The target is the C-type lectin lectoxin-Thr1 from Thrasops jacksonii.

Target sequence: CCCPHDWLTLKGFCYKVFNEHKTWNDAEMFCRKYKPGCHLASIHSGEESTDLAEYVSDYLKSGGNVWIGLNDPQKKRSWQWTDRSQNNFYPWKQGEPNNRANNENCVELWSPLGYKNWNDESCASTRAYLCKCRF

Starting antibody Fv, numbered sequentially along each chain: VH: EVQLVESGGGLVQPGGSLRLSCAASGFTFSDYFMNWVRQAPGKGLEWVGQIGARTRHYTTHYAESVKGRFTISRDDSKNSLYLQMNSLKTEDTAVYYCARRDRLGGFSLDYWGQGTTVTVSS VL: DIVMTQTPLSLSVTPGQPASISCKSSQSLQFGDGRYYLNWVLQKPGQSPQRLIYEASKRASGVPDRFSGSGSGTDFTLKISRVEAEDVGVYYCMQSKGGYTFGQGTKLEIK

Every structure and outcome here reflects how a prediction model sees the interface, and none is a laboratory measurement.

What happens with F to Y at position H:107 of the heavy chain, plus Q to L at position L:30 and D to I at position L:33 of the light chain? The mutant underperforms the start in silico and is dropped. H:Y107 adds hydrogen bonds to E54 and D58 (target residues take no prefix), L:I33 rests against P112, and L:L30 makes no steady contact. However, H:T55 and H:H57 lose their hydrogen bonds to T9, which may outweigh the gains.

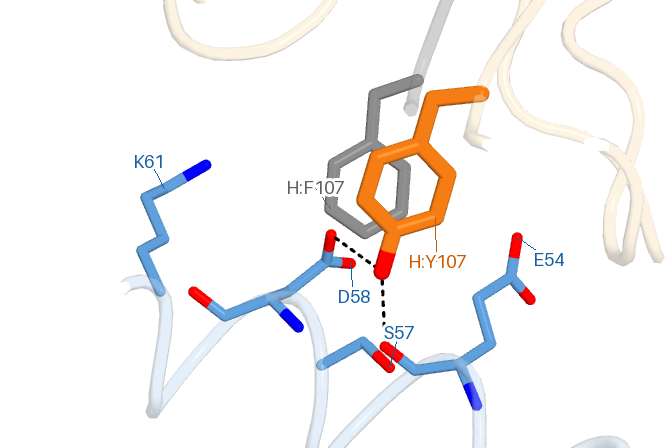
F to Y at position H:107, with the old side chain gray, the new one orange and target residues E54, S57, D58 and K61 blue. In every panel, a dashed line is a polar contact in that particular model; the text counts only contacts that most of the models share.

How does the start respond to F to R at position H:33 and G to H at position L:32? Predicted binding is far weaker. Originally H:F33 only brushes E54 and D58, and L:G32 skims the K61 to G63 loop. The mutant cannot be placed reliably, so contacts offer no explanation.

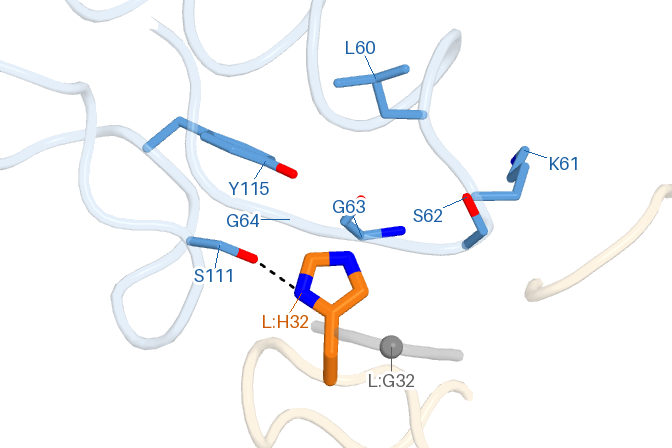
G to H at position L:32, with target residues L60 to G64, S111 and Y115.

What about T to N at position H:55 with R to L at position L:35? This mutant is slightly superior by the score and becomes the running best. In CDR-H2, H:N55 keeps the backbone hydrogen bond to T9 and leans on L8 instead of T9 and L10. L:L35 gives up the arginine's hydrogen bond to S57, while L:D33 gains contact with Y115. Neither edit can be credited alone.

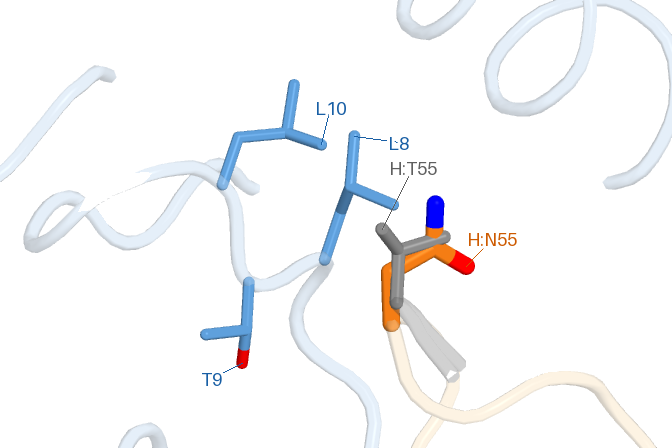
T to N at position H:55, with target residues L8, T9 and L10.

What follows from H to S at position H:57 and F to Y at position H:107? The pair underperforms the running best by a wide margin in silico. H:H57 had lain against target H5 and hydrogen-bonded to T9 and the W7 backbone, while H:F107 covered S57 and D58. Serine may be too short to serve, but the mutant's placement is too uncertain to tell.

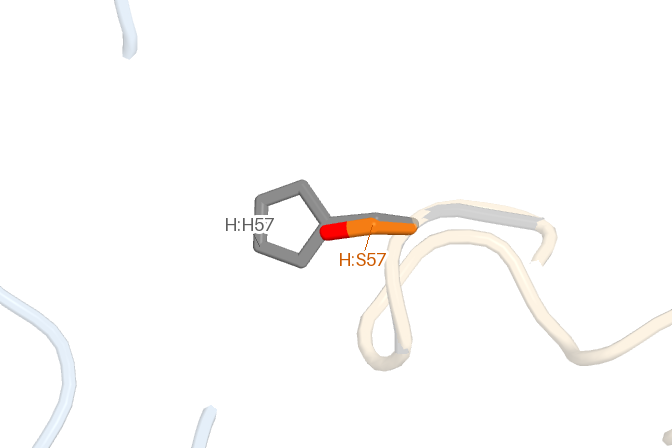
H to S at position H:57, with the old binder laid onto the new pose and no target residue near enough to draw.

How do F to Q at position L:31 and G to T at position L:32 fare? Predicted binding is about the same, so the running best stands. Like the phenylalanine, L:Q31 only grazes the K61 loop. L:T32 keeps the backbone bond to S111 and adds hydrogen bonds to the S62 and G64 backbones, perhaps offset by the loss of L:D33's backbone bond to G114.

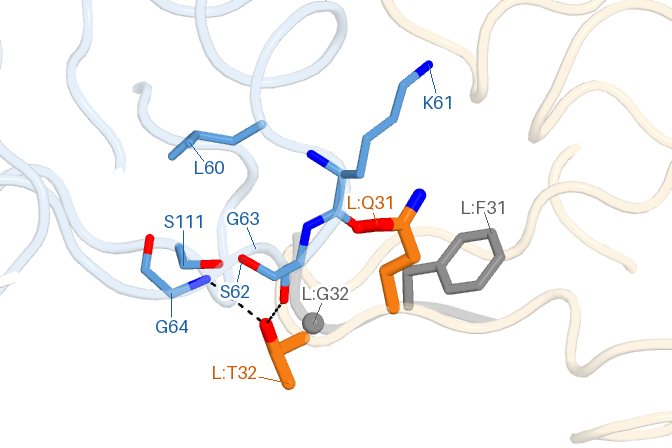
F to Q at position L:31 and G to T at position L:32, with target residues L60 to G64 and S111.

What comes of N to L at position H:55, H to L at position H:57 and G to W at position L:34? The result is far inferior by the score. H:L55 meets L8, L10 and D51, and L:W34 presses on S111 and P112, which glycine hardly reached. But the binder shifts, and its hydrogen bonds to W7, T9, S111 and G114 disappear. Nonpolar bulk seems a poor substitute for these directional contacts.

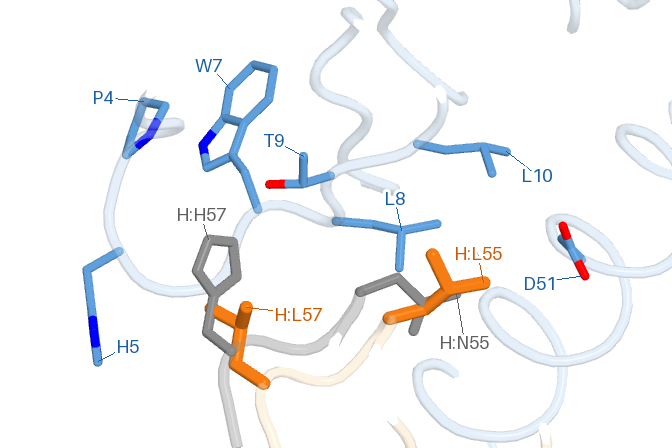
N to L at position H:55 and H to L at position H:57, with target residues including W7 to L10 and D51.

What is the effect of F to E at position L:31 and G to D at position L:98? The mutant roughly ties in silico and is not kept. Although glutamate could pair with a lysine, L:E31 stays at the fringe of K61, as phenylalanine did. Position L:98, in CDR-L3, has no lasting contact either way.

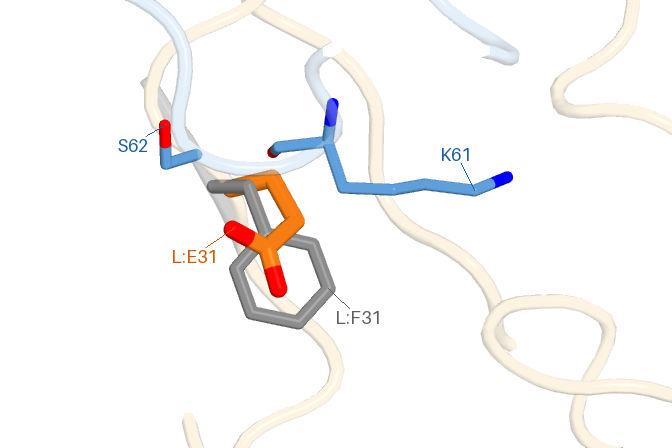
F to E at position L:31, with target residues K61 and S62.

And N to S at position H:55, F to H at position L:31 and G to D at position L:98? Predicted binding is slightly stronger, and all three edits carry forward. H:S55 preserves the backbone bond to T9, and L:D98 remains unengaged. L:H31 settles against S57 and K61 and hydrogen-bonds to the S57 backbone, which a phenyl ring cannot do. That, with a new backbone bond from L:G32 to K61, may compensate for L:D33 loosening from G114 and Y115.

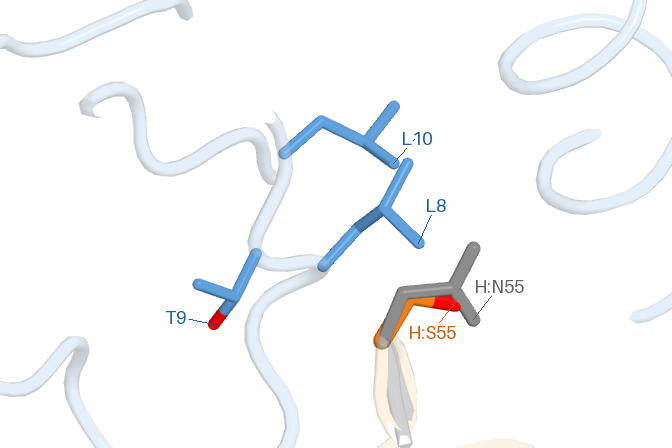
N to S at position H:55, with target residues L8, T9 and L10.

Where do H to L at position H:57 and G to H at position L:32 lead? To much weaker predicted binding. L:H32 reaches well beyond glycine, contacting L60 to G63 and Y115. Yet H:L57 has no polar side-chain atoms, and the bonds to W7 and T9 vanish, while L:H31 slips off K61. Extra contact at one end apparently cannot repay these losses.

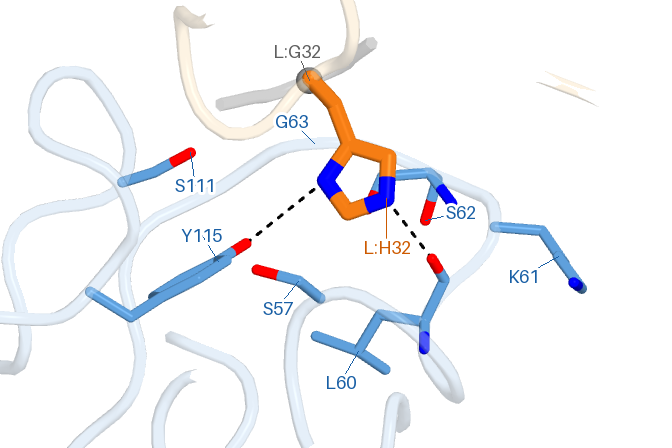
G to H at position L:32, with target residues including L60 to G63 and Y115.

What if H to F at position L:31 accompanies D to I at position L:33? The mutant is inferior by the score. L:F31 touches K61 and Y115 but lacks histidine's bond to S57, and L:G32 loses its bond to K61. L:I33 is as peripheral as the aspartate was. Reduced hydrogen bonding by CDR-L1 is a plausible cause.

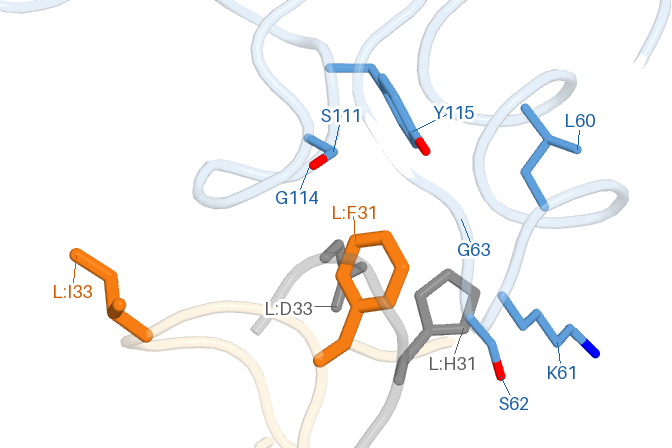
H to F at position L:31 and D to I at position L:33, with target residues including K61, G114 and Y115.

How does D to I at position L:33 do alongside G to H at position H:52? It comes out about level in silico, leaving the running best unchanged. H:H52, like glycine, finds no steady partner, and L:I33 merely brushes P112. H:H57 trades its backbone partner W7 for target H5, and L:H31 lets go of S57, so that contact seems dispensable here.

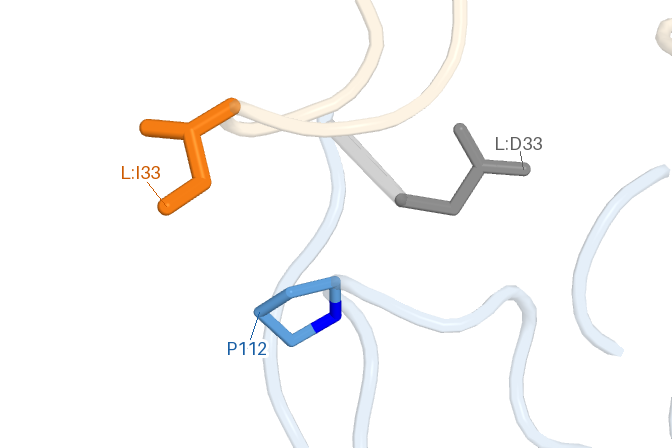
D to I at position L:33, with target residue P112 and the old binder laid onto the new pose.

What do F to G at position H:107 and H to W at position L:31 bring? A mutant that greatly underperforms in silico. Glycine removes the CDR-H3 ring that lay across E54, S57 and D58, and tryptophan needs more room than histidine did beside S57 and K61. Either could matter, but no trustworthy arrangement emerges to separate them.

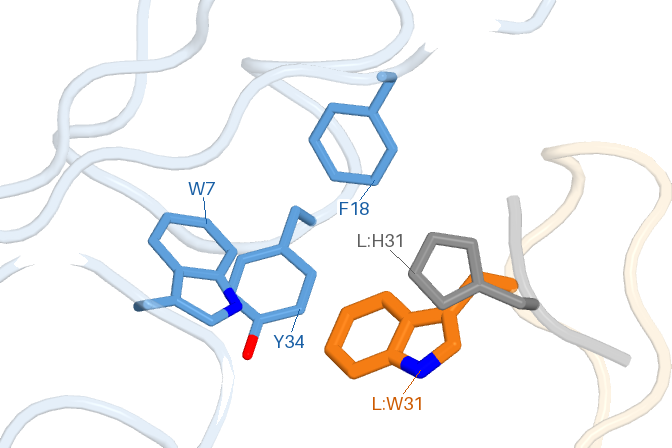
H to W at position L:31, with target residues W7, F18 and Y34 and the old binder laid onto the new pose.

How about H to M at position H:57, G to L at position L:32 and D to M at position L:33? Predicted binding is far weaker. Methionine cannot reproduce histidine's bonds to W7 and T9, and leucine might crowd the turn whose backbone met K61 and S111. The aspartate had made only glancing contacts. These explanations are tentative, since the modelled complex is unreliable.

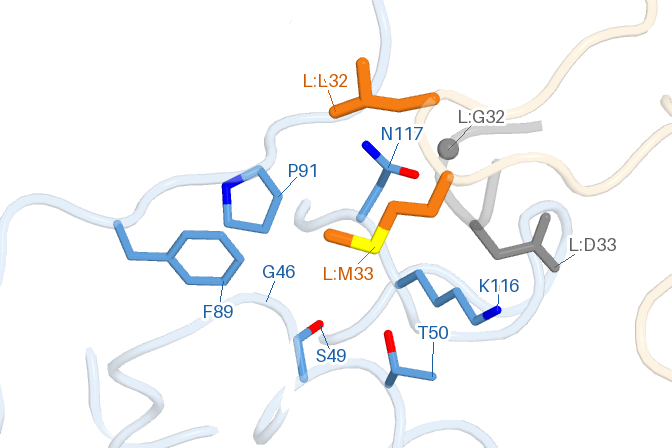
G to L at position L:32 and D to M at position L:33, with the old binder laid onto the new pose and target residues including T50, F89 and K116.

What results from F to I at position H:33 and L to R at position L:35? The mutant outperforms the running best in silico and replaces it. The edited residues explain little: H:I33 grazes D58 as phenylalanine did, and L:R35 just reaches S57 and G114, where leucine had no steady contact. The benefit may be indirect, since L:H31 gains a hydrogen bond to the K61 backbone, L:D33 bonds to S57, and H:L104 meets T50.

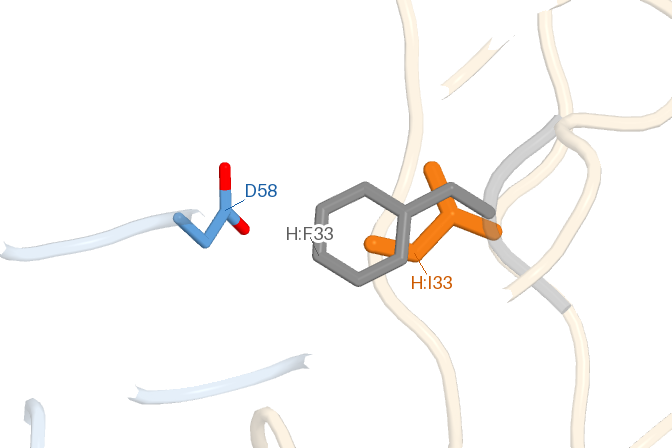
F to I at position H:33, with target residue D58.

How do H to W at position H:57, H to E at position L:31 and D to S at position L:33 compare? They are inferior by the score. H:W57 retains the bonds to W7 and T9 and spreads over target C2 to H5. However, L:E31 bonds to the backbone of S62 instead of S57, L60 and K61, and L:S33 loses aspartate's hold on S57, G114 and Y115. The cost may lie in CDR-L1, or in H:L104 leaving A53 and E54.

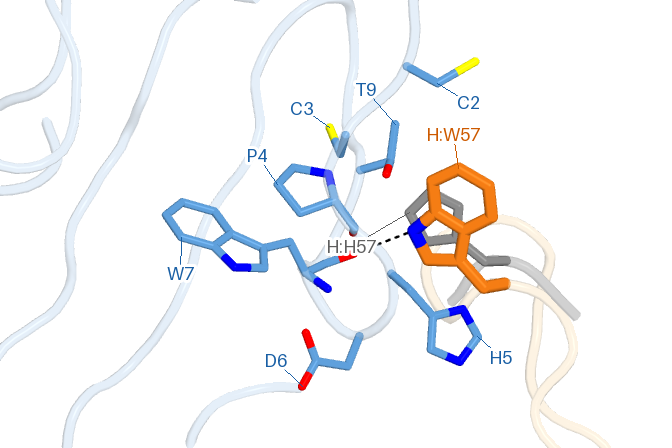
H to W at position H:57, with target residues C2 to W7 and T9.

What happens with L to D at position H:104 and K to L at position L:97? Predicted binding weakens. H:D104 forms a salt bridge with K116 but abandons leucine's contacts with T50, A53 and E54. L:L97 keeps the backbone bond to K61. A likely reading is that this acidic helix suits a nonpolar neighbor better than another negative charge, though the edits are not separated.

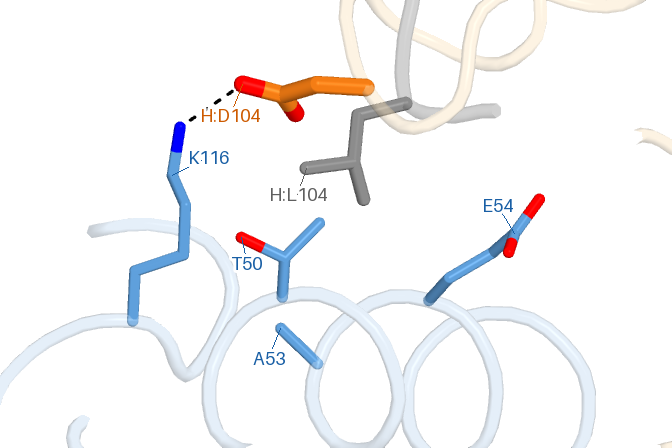
L to D at position H:104, with target residues T50, A53, E54 and K116.

What of S to R at position H:55, H to F at position L:31 and D to G at position L:98? This combination underperforms in silico. H:R55 keeps the T9 bond and adds salt bridges to D51 and E54, but its neighbor H:R56 comes away from L8 and Y55. L:F31 forfeits histidine's hydrogen bonds, while position L:98 stays out of steady contact. These losses appear to outweigh the new charge pairs.

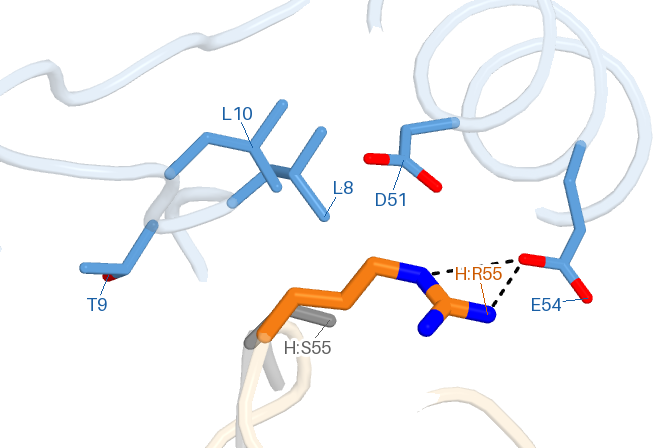
S to R at position H:55, with target residues L8 to L10, D51 and E54.

How do R to F at position H:103 and F to N at position H:107 turn out? They are about even by the score and are not adopted. H:F103 exchanges salt bridges with D51 and E54 for packing along T50, A53, E54 and S57, while H:N107 scarcely reaches D58. The new ring may make up for the one removed from the same helix.

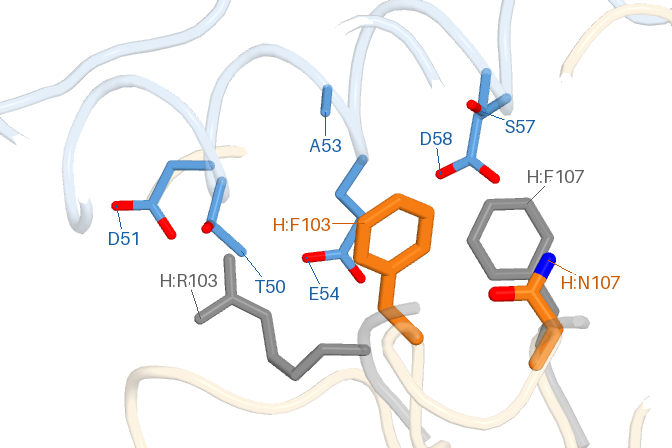
R to F at position H:103 and F to N at position H:107, with target residues T50, D51, A53, E54, S57 and D58.

The overall best differs from the start by H:I33, H:S55, L:H31 and L:D98, with L:R35 restored. It far outperforms the start in silico, and its interface is predicted with confidence.

Final sequence: VH: EVQLVESGGGLVQPGGSLRLSCAASGFTFSDYIMNWVRQAPGKGLEWVGQIGARSRHYTTHYAESVKGRFTISRDDSKNSLYLQMNSLKTEDTAVYYCARRDRLGGFSLDYWGQGTTVTVSS VL: DIVMTQTPLSLSVTPGQPASISCKSSQSLQHGDGRYYLNWVLQKPGQSPQRLIYEASKRASGVPDRFSGSGSGTDFTLKISRVEAEDVGVYYCMQSKDGYTFGQGTKLEIK

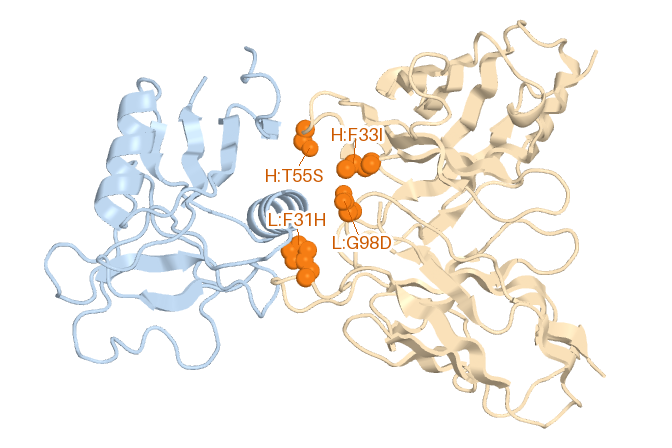
The final complex, with the target pale blue, the binder pale orange and side chains that differ from the start as orange spheres.

The predictions favor a binder that holds three neighboring regions at once. At the L8 to L10 strand, they favor a small polar residue at H:55, with its backbone bonded to T9, and histidine at H:57, bonding to W7 and T9. Every mutant replacing that histidine underperforms in silico, though each carries other edits too.

Along the acidic helix, they favor arginines at H:56 and H:101 to meet D58 and E54, with nonpolar cover from H:L104 and H:F107. H:R103 adds salt bridges, although phenylalanine there, paired with asparagine at H:107, does about as well.

At the K61 and S111 to Y115 loops, they favor hydrogen bonding: histidine at L:31, a small residue at L:32, aspartate at L:33 and the backbone of L:97. They argue against bulky residues at L:32, an acid at H:104, and added packing or charge pairs that come at the expense of the hydrogen bonds at the strand and loops.